# Mutating a nanobody against a helical face of ribonuclease VapC

The starting design was a 113-residue nanobody (VHH) that sat against a mostly helical face of ribonuclease VapC from an Omnitrophica bacterium, using all three CDRs and part of its framework. All structures and binding effects here were computed rather than measured, with a model's score for the interface deciding each comparison.

Target sequence: MIVLDTHVLIWLALIPGNLSKTASARISEESLAISAIAFLEIGHLLRKGRLKISATLTEFVNSLIETYEIEVIPLTPEIVEISIALLPEVNADPADRIIAASAIYLNAPLVTKDKNLRKAKIVSTVW

Starting nanobody: DVQLQASGGGSVQAGGSLRLSCVASQNISSFFGVGWYRQVPGSQRERVALIFGDSIEYAGSVEGRFTISRDNAKNSIYLQMNNLKPEDSAVYYCRAVLTRAYWGQGTQVTVSS

Computed backbone of the complex, before any changes:
């Protein structure tokens, strides 16, 4: 199992050329998971016009999850507790910390391009 | 209600080729995702290939040998299988995703050494 950050999920769906060779290979070989917080992030990108699709948020996200058979990880108290404990080392916005915490909770690698997470070694990362 | 009819299976010697076809009962141009899965008796169904929008993914065991394509004008999904190996023997199922997944009945592929 591997956890995708929100940008990796978007690139997988829309711009697969942005994925590294290593990330692409792991995505094709492993079961996939995402944090439910990624839905909020996608919604904000659509509202701001930073992401454009010819479908509703619900249609796009549900089709993406169903097509790739992605497991959706809920926001749980255990994951929130882990996300808080990442401060101050990971002083990212709450969504990025929740995504990293979800990967930690599952004992699963996080697929991310974020250099700070990859160097911090608080979560196993793939890029 | 979407119905999928898979065909093109059969027996072939190792190193051979087959082309699987899957015809949908309605227009599939609105479907975000299409794919092929395979299952050996006693095992879980495994994803072989998928298309989502412009993205194409393959299982590592078939990459470079198999090619998925779709033809929306013909309501069809294809799997070209080259350099077949005995471990490719399985029942192959096509899948199409709109709001939910729809499955074909399956077509048997048997690769003899």

Residues are numbered sequentially along each chain, not by an antibody scheme. In CDR2, the binder's F52 lay among target residues A13, F60, S63, L64, T67 and Y68, flanked by its own L50, S55 and E57. F32 in CDR1 rested against target A55, E59 and S63.

In CDR3, R95 formed a salt bridge with target E66 and hydrogen bonds to the backbone of E66 and T67. Binder V97 and A101 also met E66, and the backbone of L98 bonded to target S63. From the framework, Y37 hydrogen-bonded to target E69, while R47 paired with that glutamate and bonded to the backbone of target Y68.

Each round made a mutation in the reference, meaning the best design up to that point.

## Round 1: L50Y

L50 in CDR2, which lay against target T67 and Y68, was changed to tyrosine. The variant came out far behind in the prediction, and the starting design remained the reference. The model could not place the mutant reliably, but a plausible reading is that the ring was too bulky for a space that suited leucine.

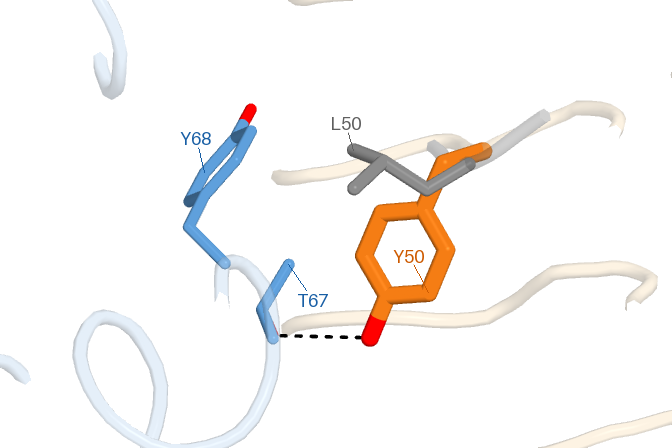
L50Y beside target T67 and Y68, with the old side chain in gray, the new one in orange and target residues in blue. The close-ups each come from a single predicted structure, whose polar contacts are dashed; only those that persist from model to model count as bonds in the text.

## Round 2: F52P

Proline replaced F52, whose ring touched target A13, F60, S63, L64, T67 and Y68. This was predicted to weaken binding greatly and was dropped. No dependable binding geometry emerged. Proline probably left most of that largely nonpolar pocket empty, and it may also have distorted the CDR2 backbone.

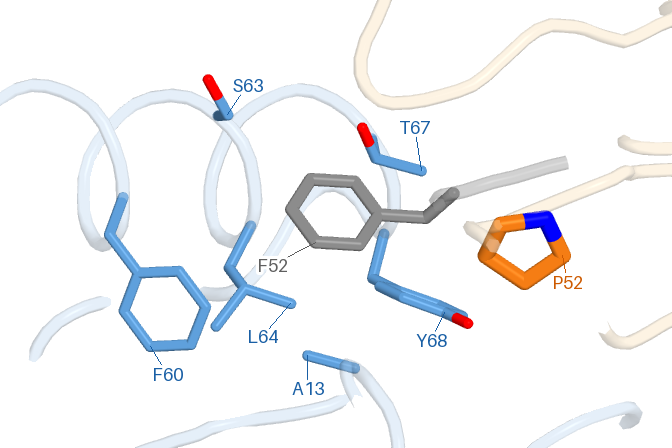
F52P with target A13, F60, S63, L64, T67 and Y68.

## Round 3: F52L

The same phenylalanine, lodged between target A13 and the helix carrying F60 and Y68, became leucine. By the score, the variant was far inferior to the reference. Its placement was uncertain. Hydrophobicity alone was apparently not enough, perhaps because a smaller, branched side chain cannot cover the surface that a flat ring does.

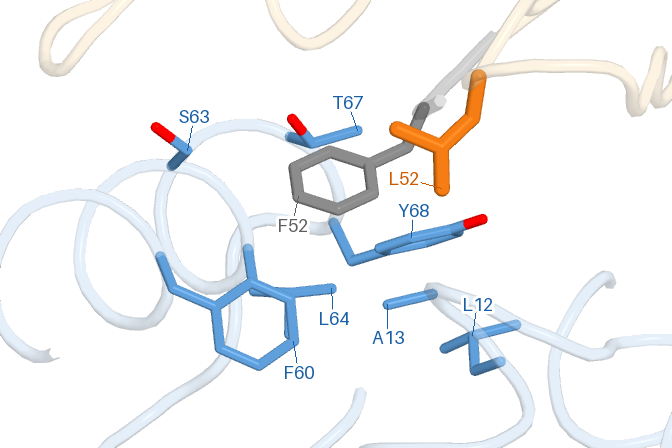
F52L among target L12, A13, F60, S63, L64, T67 and Y68.

## Round 4: S55A

S55 in CDR2 hydrogen-bonded to the backbone of target L12 and leaned on P16. With alanine there, the design came out behind in the prediction and was not kept. The model gave no trustworthy arrangement to inspect, but alanine is serine without the hydroxyl, so losing that hydrogen bond was the likely cost.

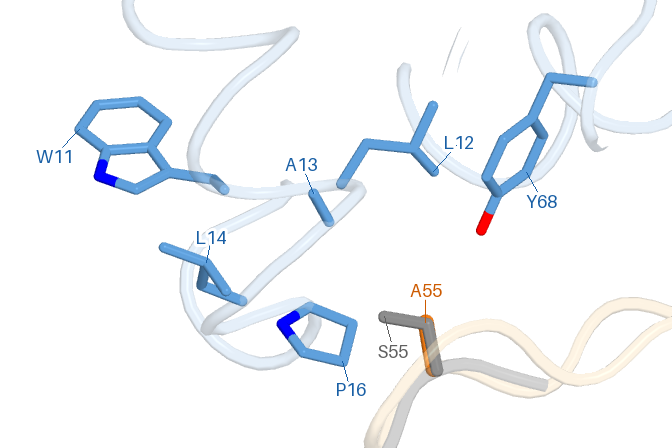
S55A near target W11, L12, A13, L14, P16 and Y68.

## Round 5: F52N

Asparagine took the place of F52 and its contacts with target A13, F60, L64 and their neighbors. Predicted binding weakened sharply, so the reference stood. The complex was too uncertain to read. A short polar amide would presumably fill the pocket poorly while paying a price for leaving water.

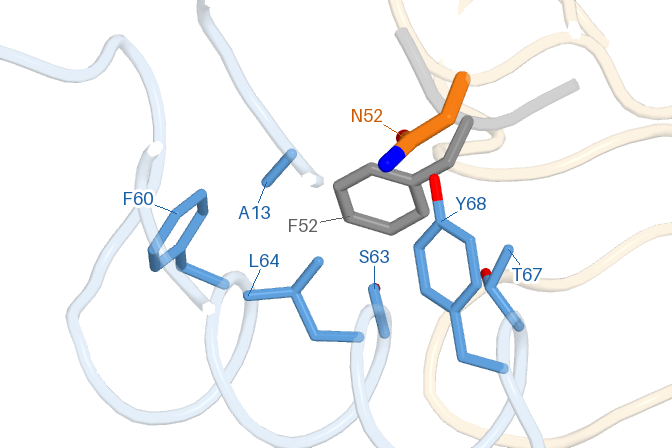
F52N with target A13, F60, S63, L64, T67 and Y68.

## Round 6: G33V

G33 in CDR1, which only grazed target T67, was mutated to valine. The result was far inferior by the score and was discarded. The model settled on no clear binding mode. Glycine's slight contact may have reflected a lack of room for any side chain, or the loop may have needed its backbone freedom.

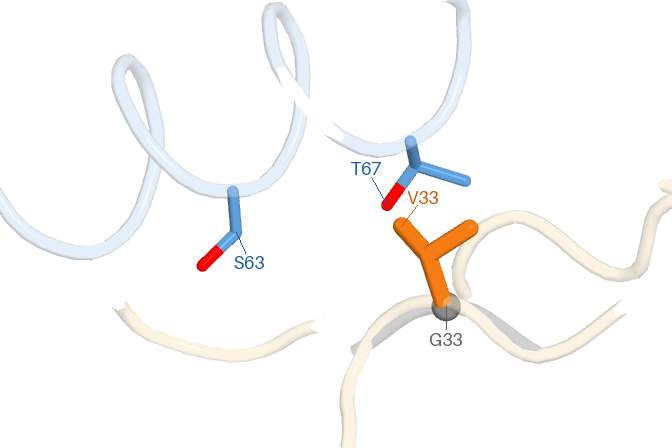
G33V laid onto the earlier design's pose, beside target S63 and T67.

## Round 7: E57M

E57 in CDR2, which rested on target Y68, became methionine. The mutation was predicted to strengthen binding, and this design became the reference.

M57 kept the contact with Y68 and also reached target I27 and S28. A flexible, uncharged side chain probably suited the isoleucine and tyrosine surfaces better than a carboxylate did. Elsewhere, binder S55 gained a hydrogen bond to the backbone of target A13, while binder R47 gained one to the backbone of I27 and lost its salt bridge with E69.

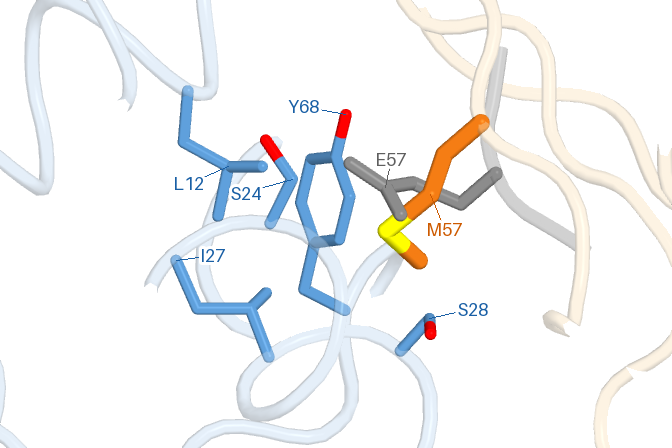
E57M with target L12, S24, I27, S28 and Y68.

## Round 8: L50E

With E57M carried forward, L50, now resting against target Y68, was changed to glutamate. The variant fell far behind the reference in the prediction. It could not be positioned with confidence, though burying a charge would be a likely penalty. Together with L50Y, this suggested a need for both modest size and nonpolar character.

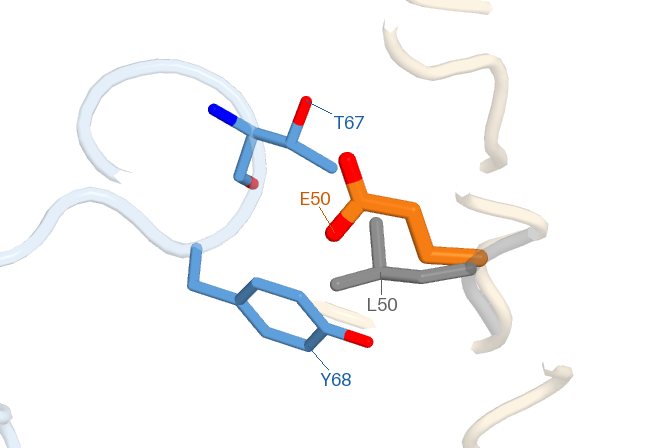
L50E laid onto the earlier design's pose, next to target T67 and Y68.

## Round 9: F52R

Arginine was substituted for F52, which still contacted target A13, F60, S63, L64, T67 and Y68. A large weakening of binding was predicted, and the reference was unchanged. No reliable structure resulted. Arginine had plenty of bulk, but its charged tip was probably a poor match for a pocket with no acidic side chain in its lining.

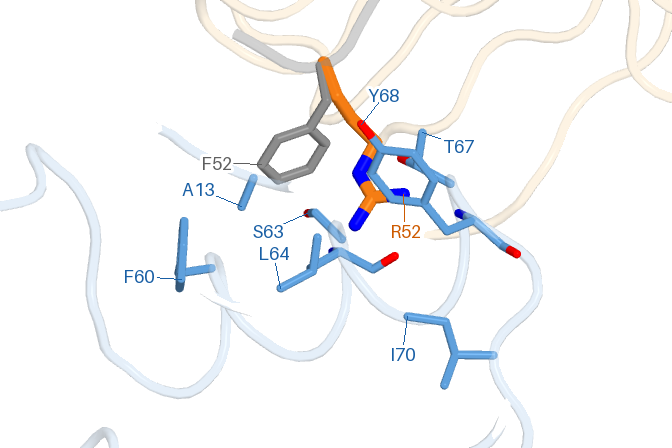
F52R laid onto the earlier design's pose, among target A13, F60, S63, L64, T67, Y68 and I70.

## Round 10: F52M

F52, in the same pocket beside target F60, L64 and Y68, was changed to methionine. This design was far inferior by the score and was set aside. Its docking was unresolved. Since even a flexible nonpolar chain of similar size did not substitute, the ring's shape or aromatic character seemed to matter.

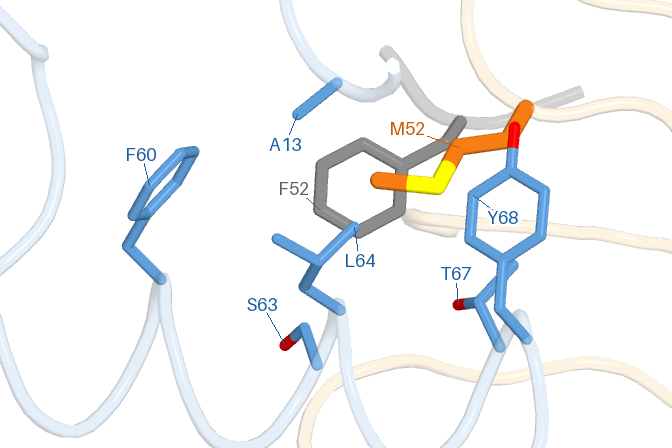
F52M with target A13, F60, S63, L64, T67 and Y68.

## Round 11: A59P

A59 in CDR2, in light contact with target S28, became proline. The two designs finished about level in the prediction, so alanine stayed. P59 brushed target S28 and E29, and the backbone of binder G60 gained a hydrogen bond to E29, while binder S55 lost its bond to the backbone of A13. Those changes may have offset each other.

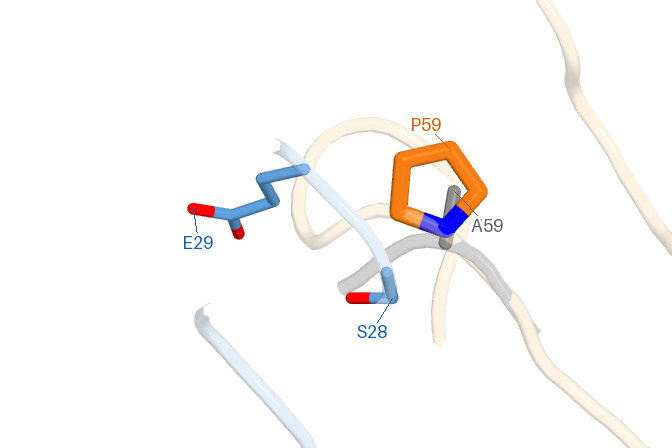
A59P beside target S28 and E29.

## Round 12: G33Q

Glutamine replaced G33, which sat just within reach of target T67. The prediction put the variant far behind, and glycine was retained. There was no well-defined complex to examine. With a branched nonpolar residue and a flexible polar one faring alike, space or backbone shape seemed a likelier cause than polarity.

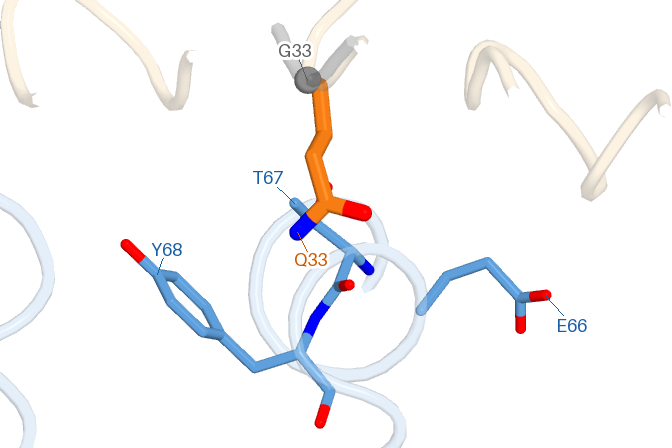
G33Q laid onto the earlier design's pose, near target E66, T67 and Y68.

## Round 13: V97S

V97 in CDR3, which pressed against target E66, was mutated to serine. Binding was predicted to weaken greatly, so valine stayed. S97 still touched E66 and even added a hydrogen bond to target T67, so the contacts alone did not explain the drop. Possibly the new bond could not repay the loss of valine's nonpolar bulk.

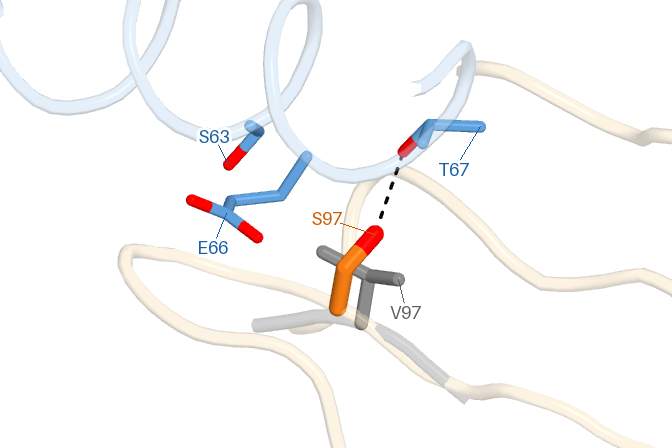
V97S with target S63, E66 and T67.

## Round 14: Y58Q

Y58 in CDR2, which only skimmed target S28, became glutamine. The score was essentially unchanged, and the mutation was not carried forward. Q58 made the same marginal contact, suggesting that this side chain contributed little to the interface.

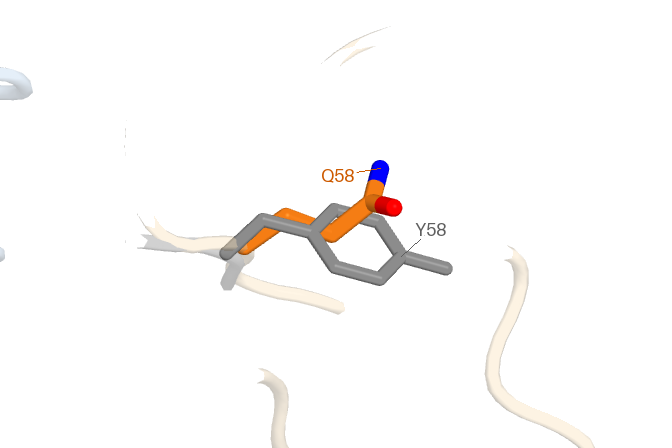
Y58Q, with no target residue close enough to be drawn.

## Round 15: S55R

S55, which bonded to the backbone of target A13 and lay against P16, was changed to arginine. The variant proved far inferior to the reference by the score. Its orientation on the target was uncertain. Like alanine, arginine removed the short hydroxyl, and it probably added crowding, which would fit the larger penalty.

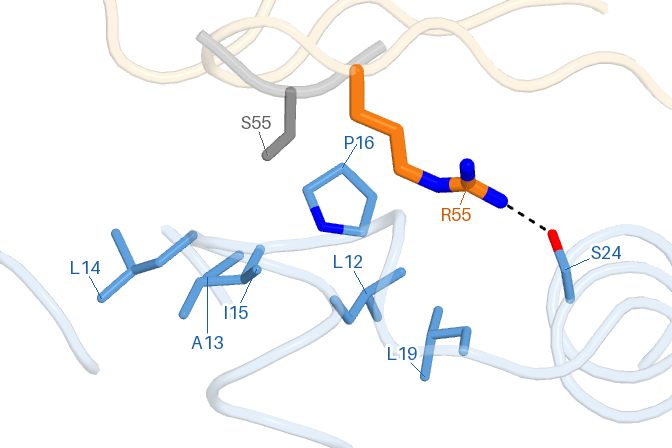
S55R near target L12, A13, L14, I15, P16, L19 and S24.

## Round 16: A101R

A101 in CDR3, in contact with target E66, became arginine. This came out far behind in the prediction and was dropped. The model offered no firm placement. A nearby glutamate does not guarantee a useful salt bridge: binder R95 already paired with E66, and another arginine may have crowded or repelled it.

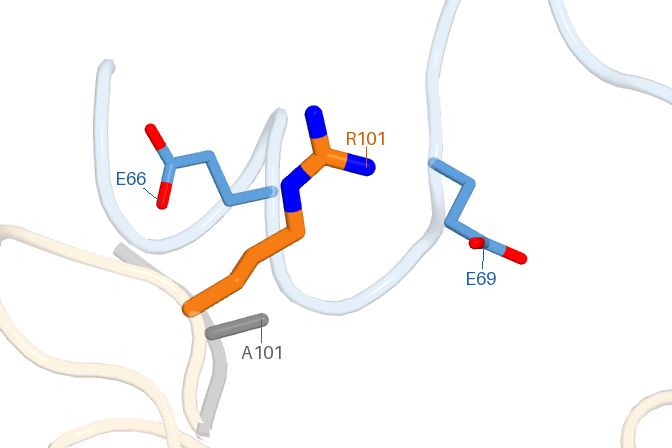
A101R beside target E66 and E69.

## Round 17: T99M

T99 in CDR3, which made glancing contact with target N62, S63 and E66, was changed to methionine. The variant was superior by the score and became the reference, now carrying E57M and T99M.

M99 lay against target E59 and N62, and its backbone hydrogen-bonded to S63 in place of binder L98. Binder F32 added a contact with target F60, and binder V97 regained one with S63. Binder R47 recovered its salt bridge with E69 while releasing the backbone of I27. The longer side chain probably covered more of the helix and helped the loop settle against it.

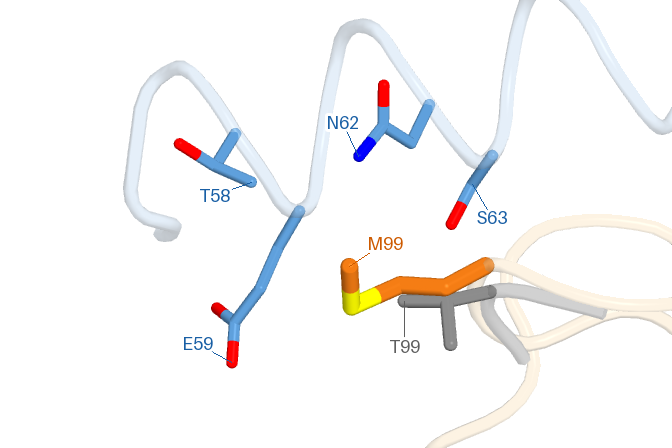
T99M with target T58, E59, N62 and S63.

## Round 18: G53L

G53 in CDR2, which had no consistent contact with the target, became leucine. The design came out ahead in the prediction and took over as the reference. L53 only brushed target A13, L14 and F60, so the contacts explained the gain incompletely. It may have shielded the nonpolar rim of the pocket holding binder F52, or steadied the loop.

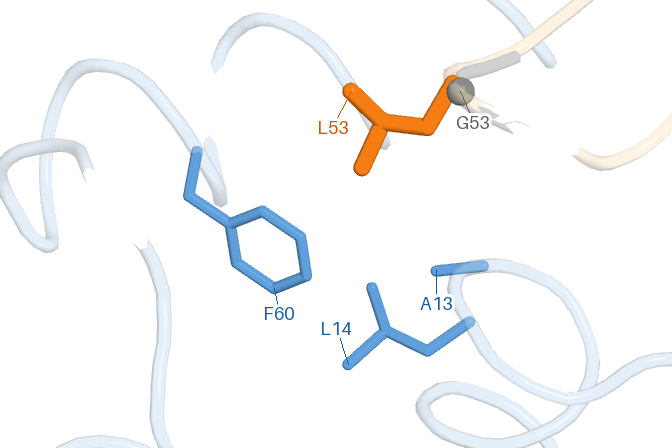
G53L beside target A13, L14 and F60.

## The resulting design

The best design combined E57M, T99M and G53L. It was far superior to the start by the score, and its interface was predicted with confidence.

Final nanobody: DVQLQASGGGSVQAGGSLRLSCVASQNISSFFGVGWYRQVPGSQRERVALIFLDSIMYAGSVEGRFTISRDNAKNSIYLQMNNLKPEDSAVYYCRAVLMRAYWGQGTQVTVSS

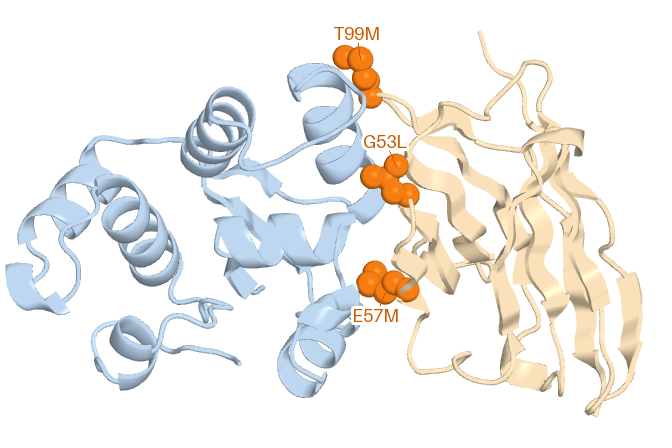
The whole final complex, with the target in pale blue, the binder in pale orange and the side chains that differ from the start as orange spheres.

## What this target wants from a binder

The predictions favored phenylalanine at binder position 52, seated among target A13, F60, L64 and Y68. Every replacement came out far behind, although no other aromatic residue was tried. Around it they favored leucine at 50, glycine at 33, valine over serine at 97, alanine over arginine at 101, and a serine at 55 to bond with the target's backbone.

Binder F32 stayed against the helix, while Y37, R47 and R95 supplied polar contacts around target E66 and E69. None of these was mutated, so their importance was inferred only from the modelled structures.

The predicted gains came from nonpolar side chains at the edges of the site: methionine at 57 toward target I27, methionine at 99 along target E59 and N62, and leucine at 53 near target L14. The mutations tried at binder 58 and 59 made little difference. The predictions argued against adding charge at 50 or 52, adding bulk at 33, 50, 55 or 101, and trading nonpolar packing at 97 for a hydrogen bond.